# Fitting a nanobody to the helical face of an HPt domain

This site on an HPt domain-containing protein poses a mixed chemical problem. Its helices display aromatic and aliphatic side chains, which favor burial, beside acidic ones, which need water or a polar partner. A binder, here a nanobody, has to accommodate both.

Target sequence: MKIPDDPFVQELLPEFIDTWMDDLQNNMPKYLESKNSTELYRLAHTLKGSCLQFGLDEIAAKGIELMEYAKNEEWSKANEIANSLLGLFKNAKDFLIEKGLYEIE

Starting nanobody: QVQLQESGGGLVQAGGSLRLSCAASGYSVSSLSMGWYRQAPGKEREFVAAIYRSGSTNYADSVKGRFTISRDNAKNTVYLQMNSLKPEDTAVYYCAAYSKELGRILYWGQGTQVTVSS

The predicted pose of the binder on its target:
């Protein structure tokens, strides 16, 4: 995993990761359960775009896959991606903690 | 939606000063982390300065001690005071904003040209 050289993005990474992990725990399951393809697609689109800006390219690629599964209403595949996303963000968080770049309050 | 509008660019002689403004509309700057970037012809966009929601600041090494970022909540505006300007500071300057409440992405202004003549 690489950390962006951009000091602005680097400083914002902890808040960015925490906010996404909260959303993946509290909102994404609702969209999957209700089969809300429109909101799931919007969330996935935001995930892709924001992760590209913050240098989380692997997660952005999962966002692209999730957009496709949401658009095509492939719910089994959408659930598989959703289950992997939280772990990917946790890995990014653990990496930042190890590097001393994550503020723990 | 937040809209960012930069202003205050122009032509100035080396050693001079300029103050750039980034006026936000549609959202409060008190809830934003904001930064300034610049892009010179043929170069990648580079970080210049940031002021975070907490009020803390950060500067690129090349501008440290010469540039100051500040926030005026009443005017919903972030400023970049640029002193002791050098020809190598010539670039288009962009402001950027981030808030988890604005969809967790960076928003960008249109840019303002700063030209420093020798």
């Amino acid at each position: 995993m690489k950390i962006p050289d951009d000091p602005f993005v680097q400083e914002l990474l902890p808040e960015f990761i925490d906010t996404w992990m909260d959303d993946l725990q509290n909102n994404m399951p609702k969209y999957l359960e209700s089969k809300n393809s429109t909101e799931l697609y919007r969330l996935a689109h935001t995930l892709k775009g924001s992760c590209l800006q913050f240098g989380l390219d692997e997660i952005a690629a999962k966002g692209i896959e999730l957009m496709e599964y949401a658009k095509n209403e492939e719910w089994s595949k959408a659930n598989e991606i959703a289950n992997s996303l939280l772990g990917l963000f946790k890995n990014a968080k653990d990496f930042l903690i190890e590097k001393g770049l994550y503020e723990i309050e | 939606q937040v809209q960012l509008q930069e202003s205050g660019g122009g032509l100035v002689q080396a050693g001079g000063s300029l103050r750039l403004s980034c006026a936000a509309s549609g959202y409060s700057v008190s809830s934003l982390s904001m930064g300034w970037y610049r892009q010179a012809p043929g170069k990648e966009r580079e970080f210049v300065a940031a002021i975070y929601r907490s009020g803390s600041t950060n500067y690129a090494d090349s501008v440290k001690g010469r540039f100051t970022i500040s926030r005026d909540n009443a005017k919903n505006t972030v400023y970049l005071q640029m002193n002791s300007l050098k020809p190598e500071d010539t670039a288009v300057y962009y402001c950027a904003a981030y808030s988890k409440e604005l969809g967790r992405i960076l928003y960008w202004g249109q840019g303002t040209q700063v030209t420093v003549s020798s």

All structures and effects below come from a structural model and, though plausible, are untested by experiment. Numbering is sequential along each chain, with no antibody scheme.

At the start, binder Ser33, Tyr37, Phe47, Ala50 and Tyr52 surround target Phe8. In the third binding loop, CDR3, Tyr98 lies against target Leu12, Phe16 and Phe54, while Lys100, Arg104, Ile105 and Leu106 cover the adjoining surface. Each mutant is built on and compared with the reference, the best design so far.

## Alanine 50 to serine, tyrosine 98 to methionine, isoleucine 105 to phenylalanine

What happens when CDR2 gains a hydroxyl and CDR3 relocates an aromatic ring?

Result: Predicted affinity decreases. Binder Ser50 still meets target Phe8, and Met98 keeps the tyrosine's partners. Phe105 extends from target Ser50 to Thr46 and Gly49, but binder Leu106 loses its packing against target Gln53. Broader coverage need not mean a better fit, and the starting design remains the reference.

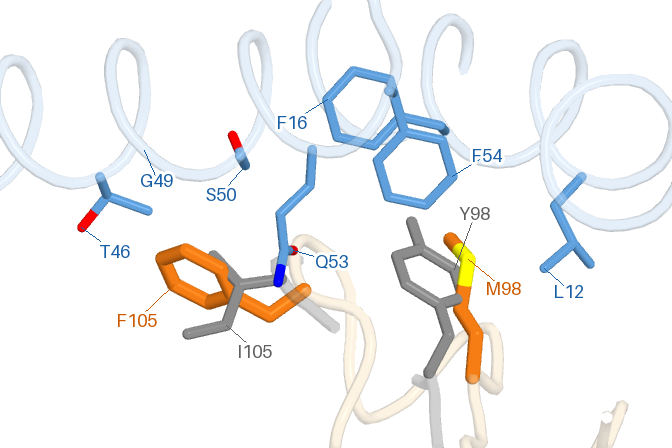
Tyrosine 98 to methionine and isoleucine 105 to phenylalanine near target Phe16 and Ser50, with old side chains gray, new ones orange and target residues blue. Throughout, dashed lines are the polar contacts of just the one model drawn; the description keeps to bonds found in a majority of the models.

## Tyrosine 52 to lysine, lysine 100 to glutamate, arginine 104 to histidine

How does the site respond to redistributed charge in CDR2 and CDR3?

Result: The mutant is predicted to be strongly deleterious. It cannot be placed reliably, so its contacts are unknown. Plausibly it misses Tyr52's hydrogen bond to the target Pro7 backbone and Arg104's salt bridge to target Asp23, while Glu100 may repel target Glu15.

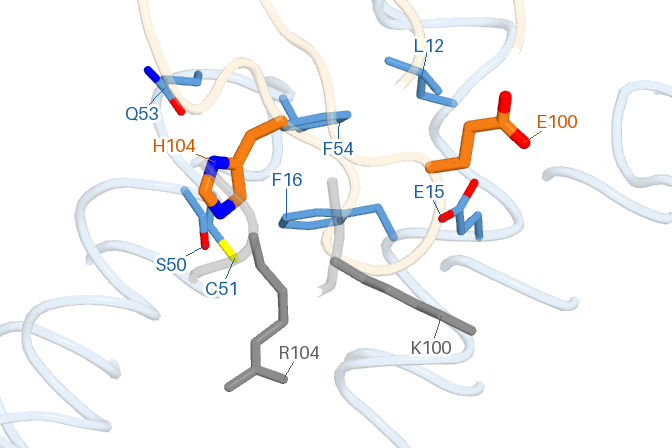
Arginine 104 to histidine and lysine 100 to glutamate, overlaid on the reference pose, with target Glu15 and Phe16.

## Tyrosine 52 to serine, tyrosine 98 to isoleucine, isoleucine 105 to valine

Do smaller side chains suit CDR2 and CDR3?

Result: Predicted affinity decreases sharply, and no trustworthy arrangement emerges. In the reference, Tyr52 covers target Phe8 and Glu11, and Ile105 meets target Ser50. Shrinking both along with Tyr98 probably leaves too little buried surface.

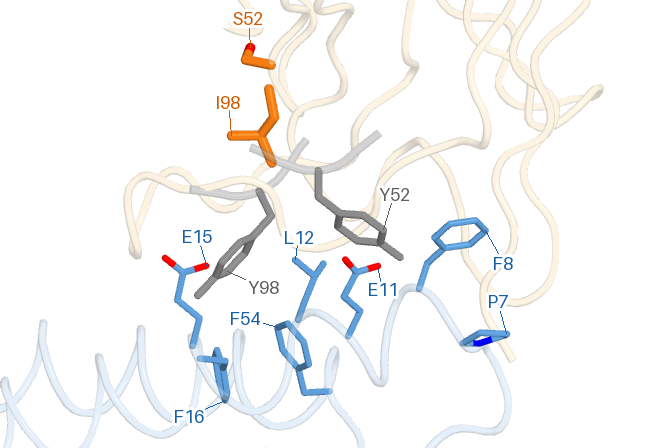
Tyrosine 98 to isoleucine and tyrosine 52 to serine, with target Phe8, Leu12 and Phe54.

## Serine 33 to asparagine, tyrosine 98 to asparagine

What do amides bring to CDR1 and CDR3?

Result: The pair is predicted to be deleterious. Asn33 reaches target Leu12 as well as Phe8, but Asn98 retains only Leu12, giving up target Phe16 and Phe54. A short polar amide seems a poor partner for those rings.

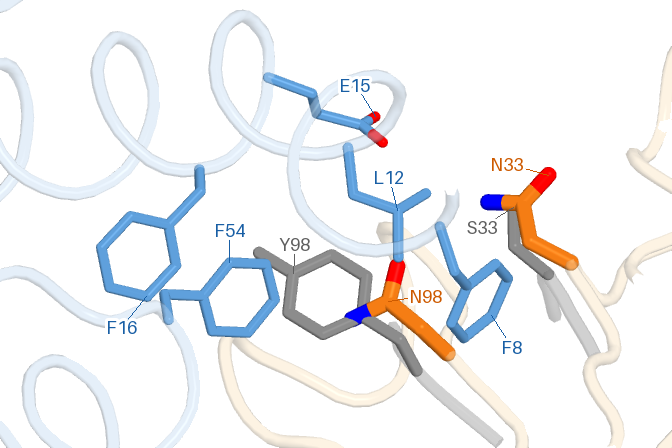
Tyrosine 98 to asparagine and serine 33 to asparagine, with target Phe8, Leu12 and Phe16.

## Tyrosine 98 to asparagine, lysine 100 to arginine

How does Asn98 fare beside a different positive group in CDR3?

Result: There is a large decrease in predicted affinity. Asn98 again meets only target Leu12, and Arg100 stays against target Glu15 but loses Thr19. Preserving a charge does not guarantee the same packing.

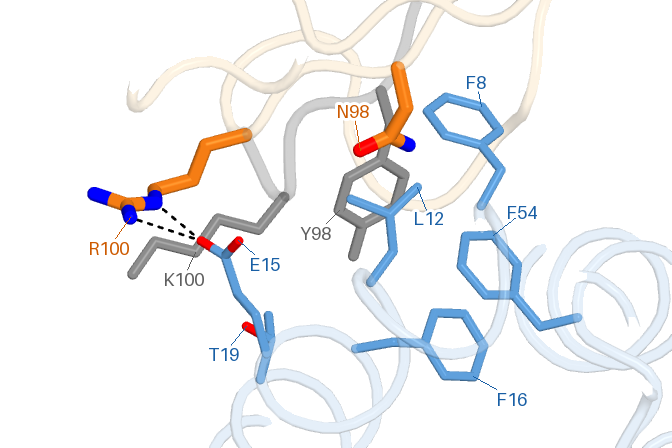
Tyrosine 98 to asparagine and lysine 100 to arginine, with target Leu12, Glu15 and Thr19.

## Glycine 103 to serine, arginine 104 to leucine, leucine 106 to serine

What if CDR3 sheds a charge, moves a leucine and gains serines?

Result: Predicted affinity increases. Leu104 gives up the arginine's salt bridge and settles against target Ser50 and Gln53. Ser106 disengages, but Ile105 takes over the backbone hydrogen bond to target Gln53 and packs against Gln53 and Phe54. Although Tyr98 loses target Phe16, the loop appears to find a better overall fit. All three replacements enter the reference.

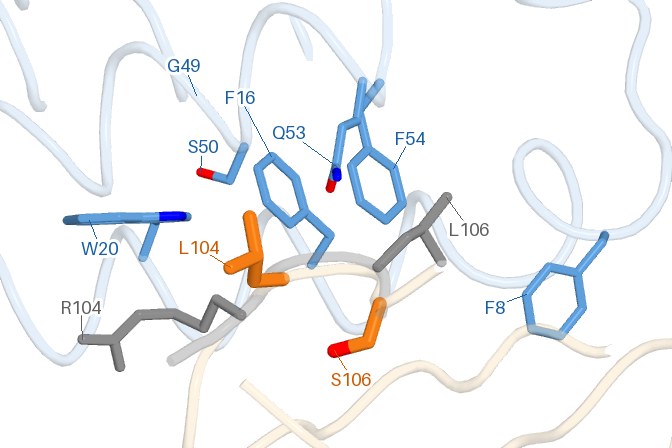
Arginine 104 to leucine and leucine 106 to serine, with target Trp20, Ser50 and Gln53.

## Arginine 53 to alanine, asparagine 58 to tyrosine, leucine 104 to histidine

How do new rings and a less positive CDR2 affect the design?

Result: Together they are predicted to be deleterious. Binder Ala53 cannot keep the arginine's salt bridge to target Glu15, and His104 holds target Ser50 but loses Gln53. These losses may outweigh Tyr58's packing against target Pro7 and Ser103's new backbone hydrogen bond to target Ser50.

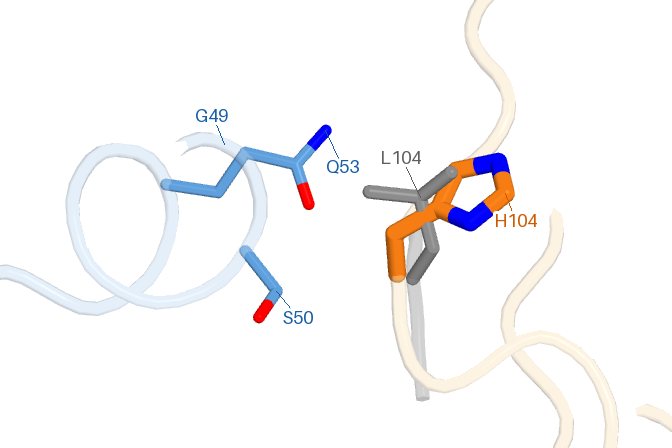
Leucine 104 to histidine beside target Gly49, Ser50 and Gln53.

## Leucine 104 to tyrosine, isoleucine 105 to valine

What follows when one CDR3 residue grows and its neighbor shrinks?

Result: Predicted affinity decreases. Tyr104 moves to target Glu15, Phe16, Thr19 and Phe54, hydrogen bonding with Glu15. Meanwhile Val105 loses steady contact, including the backbone bond to target Gln53, and binder Tyr98 and Lys100 leave Glu15. The new ring seems to gain at its neighbors' expense.

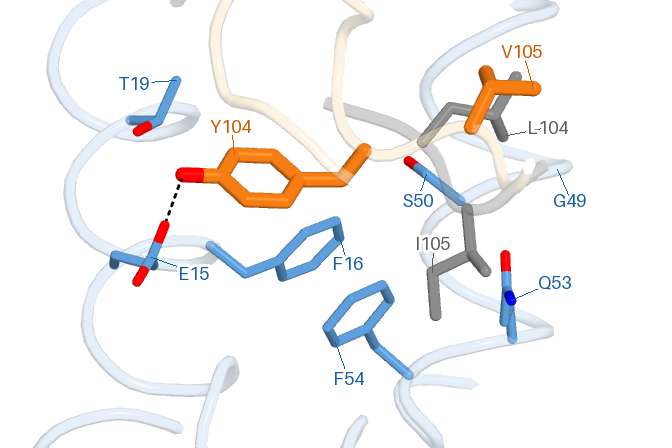
Leucine 104 to tyrosine and isoleucine 105 to valine, with target Glu15, Gln53 and Phe54.

## Asparagine 58 to leucine, tyrosine 98 to glutamate, serine 103 to aspartate

Does a more acidic CDR3, with a more hydrophobic CDR2, suit this surface?

Result: The combination is predicted to be highly deleterious, with no dependable binding geometry. Glu98 would put a carboxylate where tyrosine meets target Leu12, Glu15 and Phe54, probably incurring both repulsion and the cost of burying a charge.

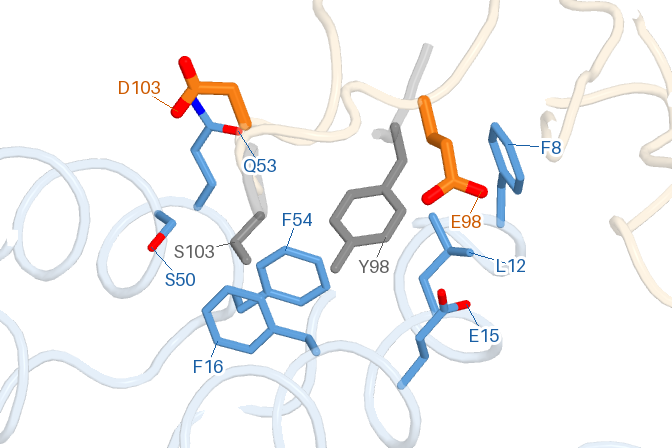
Tyrosine 98 to glutamate and serine 103 to aspartate, with target Leu12, Glu15 and Ser50.

## Serine 33 to proline, asparagine 58 to arginine, tyrosine 107 to leucine

What comes of altering all three loops at once?

Result: Predicted affinity decreases steeply. Pro33 adds target Leu12 and Arg58 forms a salt bridge with target Glu11, yet Tyr52 leaves target Leu12 and Lys100 leaves target Glu15. Leu107 has no stable partner. These exchanges hardly explain so large a drop, though proline may strain the CDR1 backbone.

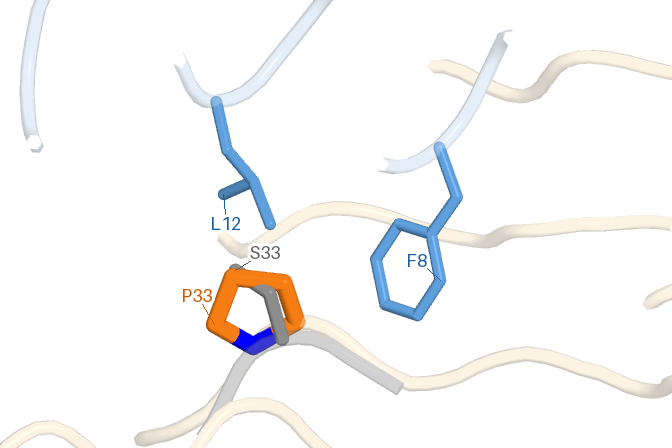
Serine 33 to proline beside target Phe8 and Leu12.

## Alanine 96 to leucine, tyrosine 98 to phenylalanine

How does a more hydrophobic start to CDR3 fare?

Result: It is predicted to be strongly deleterious. Leu96 presses against target Phe8, and Phe98 trades target Glu15 for Phe8, Val9 and Gln53. Ile105 loses its packing and backbone bond with target Gln53. Either the added bulk or the missing hydroxyl could be displacing the loop.

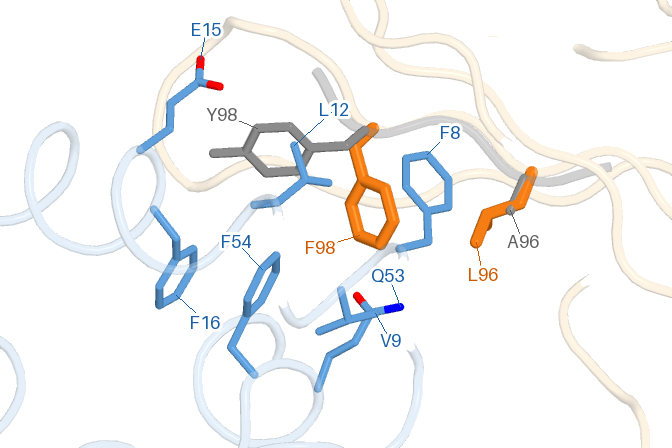
Tyrosine 98 to phenylalanine and alanine 96 to leucine, with target Phe8, Glu15 and Gln53.

## Asparagine 58 to aspartate, isoleucine 105 to threonine, tyrosine 107 to asparagine

What does greater polarity do in CDR2 and late CDR3?

Result: Predicted affinity decreases. Asp58 sits near the like charge of target Glu11, and neither Thr105 nor Asn107 holds a lasting contact. The backbone bond to target Gln53 passes to binder Leu104, so repulsion and lost hydrophobic packing are the likelier costs.

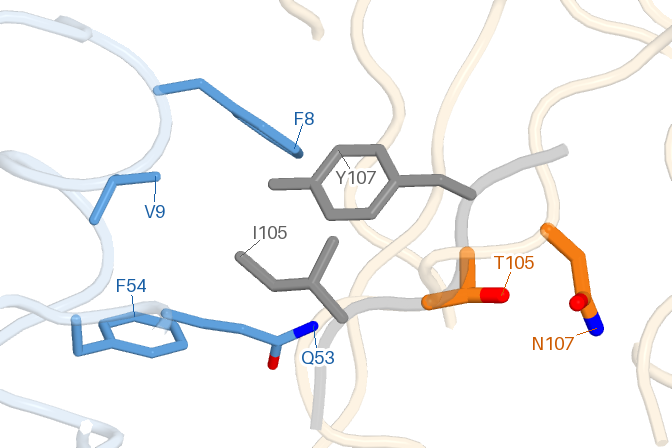
Isoleucine 105 to threonine and tyrosine 107 to asparagine, with target Val9, Gln53 and Phe54.

## Methionine 34 to valine, serine 106 to isoleucine

How do branched aliphatic residues in CDR1 and CDR3 perform?

Result: The pair is predicted to be beneficial. Unlike the serine, Ile106 packs against target Gln53 and Phe54, and it takes the backbone bond to Gln53 from binder Ile105. Leu104 shifts to target Thr19 and Trp20, and Tyr98 regains target Phe16. Val34, like methionine, only grazes target Phe8. The visible gains lie in CDR3, but neither replacement is tested alone. Both carry forward.

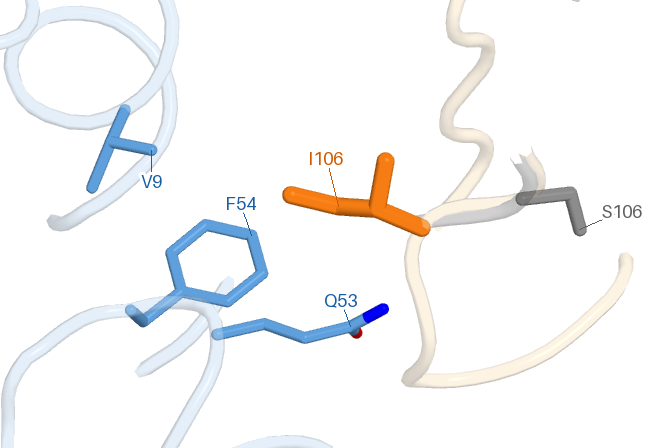
Serine 106 to isoleucine beside target Val9, Gln53 and Phe54.

## Glycine 35 to proline, isoleucine 105 to threonine, isoleucine 106 to serine

What if CDR1 stiffens while CDR3 gains hydroxyls?

Result: Predicted affinity decreases greatly. Thr105 moves from target Ser50 to Gln53, and Ser106 loses the isoleucine's packing and backbone bond. Pro35 meets target Phe8 as binder Tyr37 loses it, suggesting that both regions of the interface are disturbed.

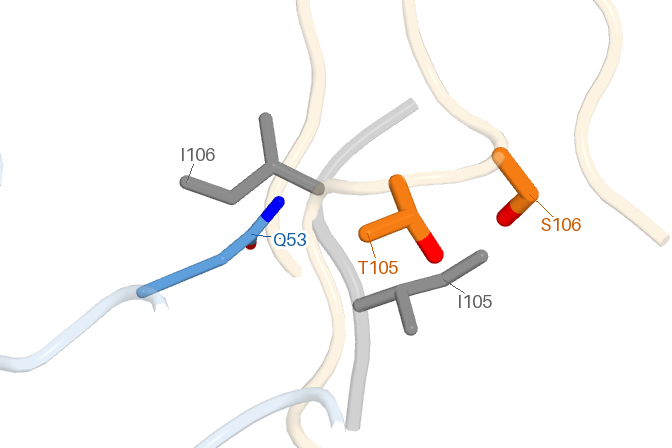
Isoleucine 106 to serine and isoleucine 105 to threonine near target Gln53, with the reference binder overlaid on the new pose.

## Serine 33 to leucine, tyrosine 52 to histidine, arginine 53 to histidine

How does a bulkier CDR1 combine with histidines in CDR2?

Result: A strongly deleterious effect is predicted, and the model settles on no reliable complex. Histidine may not reproduce Tyr52's coverage of target Phe8, Glu11 and Leu12, while Leu33 could crowd Phe8. Binder Arg53 only brushes target Glu15 in this reference.

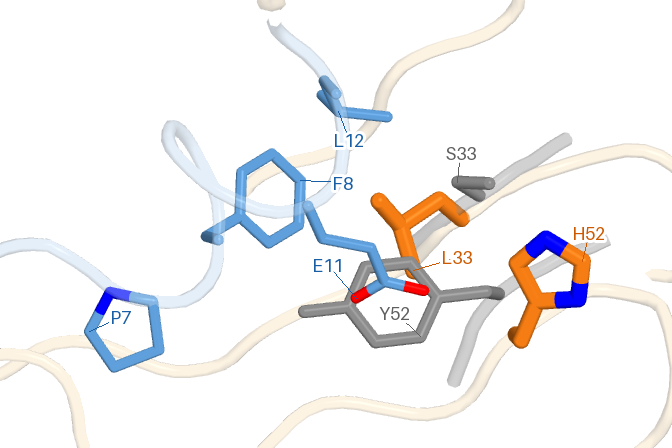
Tyrosine 52 to histidine and serine 33 to leucine, with target Phe8, Glu11 and Leu12.

## Serine 33 to tyrosine, arginine 53 to phenylalanine, tyrosine 98 to isoleucine

What happens when CDR1 and CDR2 gain rings and CDR3 loses one?

Result: Predicted affinity decreases sharply, and the binder's position becomes uncertain. Isoleucine probably cannot span target Leu12, Glu15, Phe16 and Phe54 as Tyr98 does, and Tyr33 may be too large beside target Phe8.

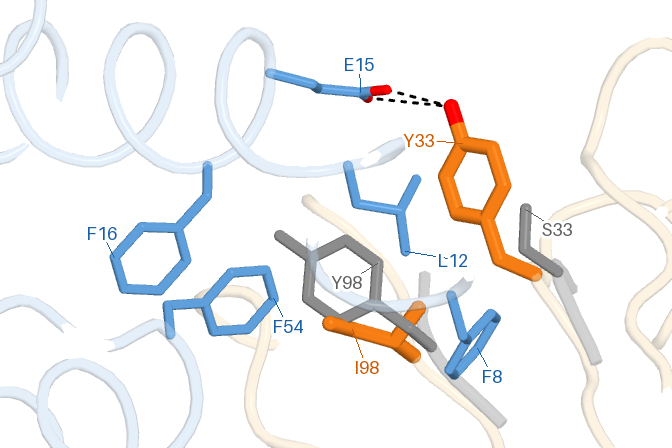
Tyrosine 98 to isoleucine and serine 33 to tyrosine, with target Phe8, Phe16 and Phe54.

## Tyrosine 52 to asparagine, tyrosine 98 to phenylalanine, isoleucine 106 to histidine

Does rearranging the polar groups of CDR2 and CDR3 matter?

Result: The mutant is predicted to be highly deleterious and yields no credible placement. Asn52 removes a ring from target Phe8, Phe98 lacks the tyrosine's hydroxyl, and His106 would bring polarity to target Phe54. Any of these could contribute.

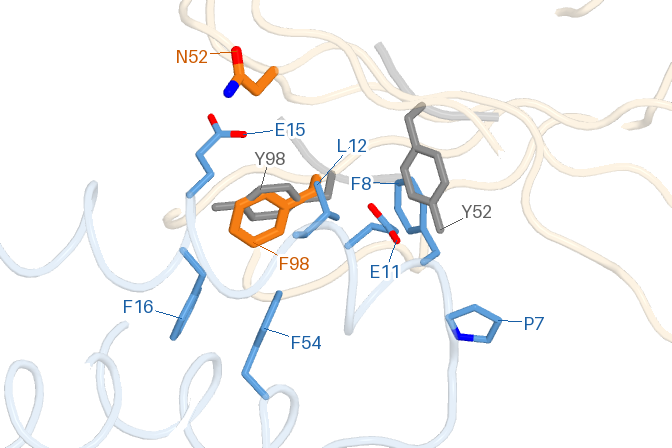
Tyrosine 98 to phenylalanine and tyrosine 52 to asparagine, with target Phe8, Leu12 and Glu15.

## Serine 31 to arginine, serine 103 to asparagine, isoleucine 105 to methionine

What do longer side chains do in CDR1 and CDR3?

Result: Predicted affinity increases. Where isoleucine meets only target Ser50, Met105 lies along Gly49, Ser50 and Gln53, perhaps because a flexible, unbranched chain follows this shallow surface well. Leu104 adds target Phe16, and Tyr98 trades target Glu15 for Phe8. Asn103 skims target Thr46 and Ser50, and Arg31 has no steady target partner. The contributions cannot be separated, and all three replacements are kept.

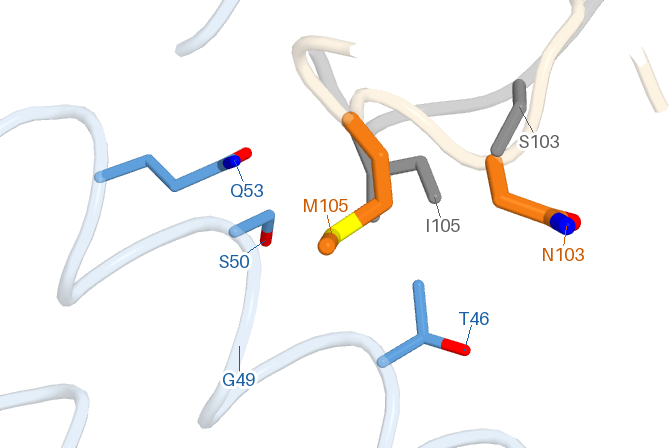
Isoleucine 105 to methionine and serine 103 to asparagine, with target Thr46, Gly49, Ser50 and Gln53.

## What this target wants from a binder

That last mutant is the best overall, with predicted affinity far above the start and a confidently modelled interface. It carries the replacements Arg31, Val34, Asn103, Leu104, Met105 and Ile106.

Final nanobody: QVQLQESGGGLVQAGGSLRLSCAASGYSVSRLSVGWYRQAPGKEREFVAAIYRSGSTNYADSVKGRFTISRDNAKNTVYLQMNSLKPEDTAVYYCAAYSKELNLMIYWGQGTQVTVSS

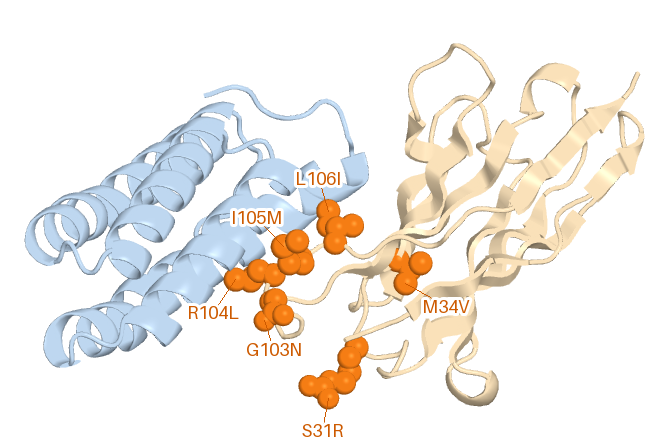
The final complex, with the target pale blue, the binder pale orange and side chains that differ from the start as orange spheres.

The predictions favor enclosing target Phe8 with aromatic binder residues Tyr37, Phe47 and Tyr52 and small ones at 33 and 50. Tyr37 also hydrogen bonds to target Asp6. Tyr98 covers target Phe8, Leu12, Phe16 and Phe54, while Lys100 lies against target Glu15 and Thr19. Every mutant lacking Tyr52 or Tyr98 has lower predicted affinity, although each also carries other replacements.

Further along CDR3, the model prefers nonaromatic hydrophobic side chains: Leu104 against target Phe16, Thr19 and Trp20, Met105 along target Gly49 and Ser50, and Ile106 against target Gln53 and Phe54. Every reference keeps a backbone hydrogen bond to target Gln53, whereas the salt bridge to target Asp23 appears dispensable.

The predictions argue against acidic residues near target Glu11 and Glu15, extra bulk or proline around target Phe8, and valine or threonine at binder position 105. New contacts deserve caution whenever they displace this central packing.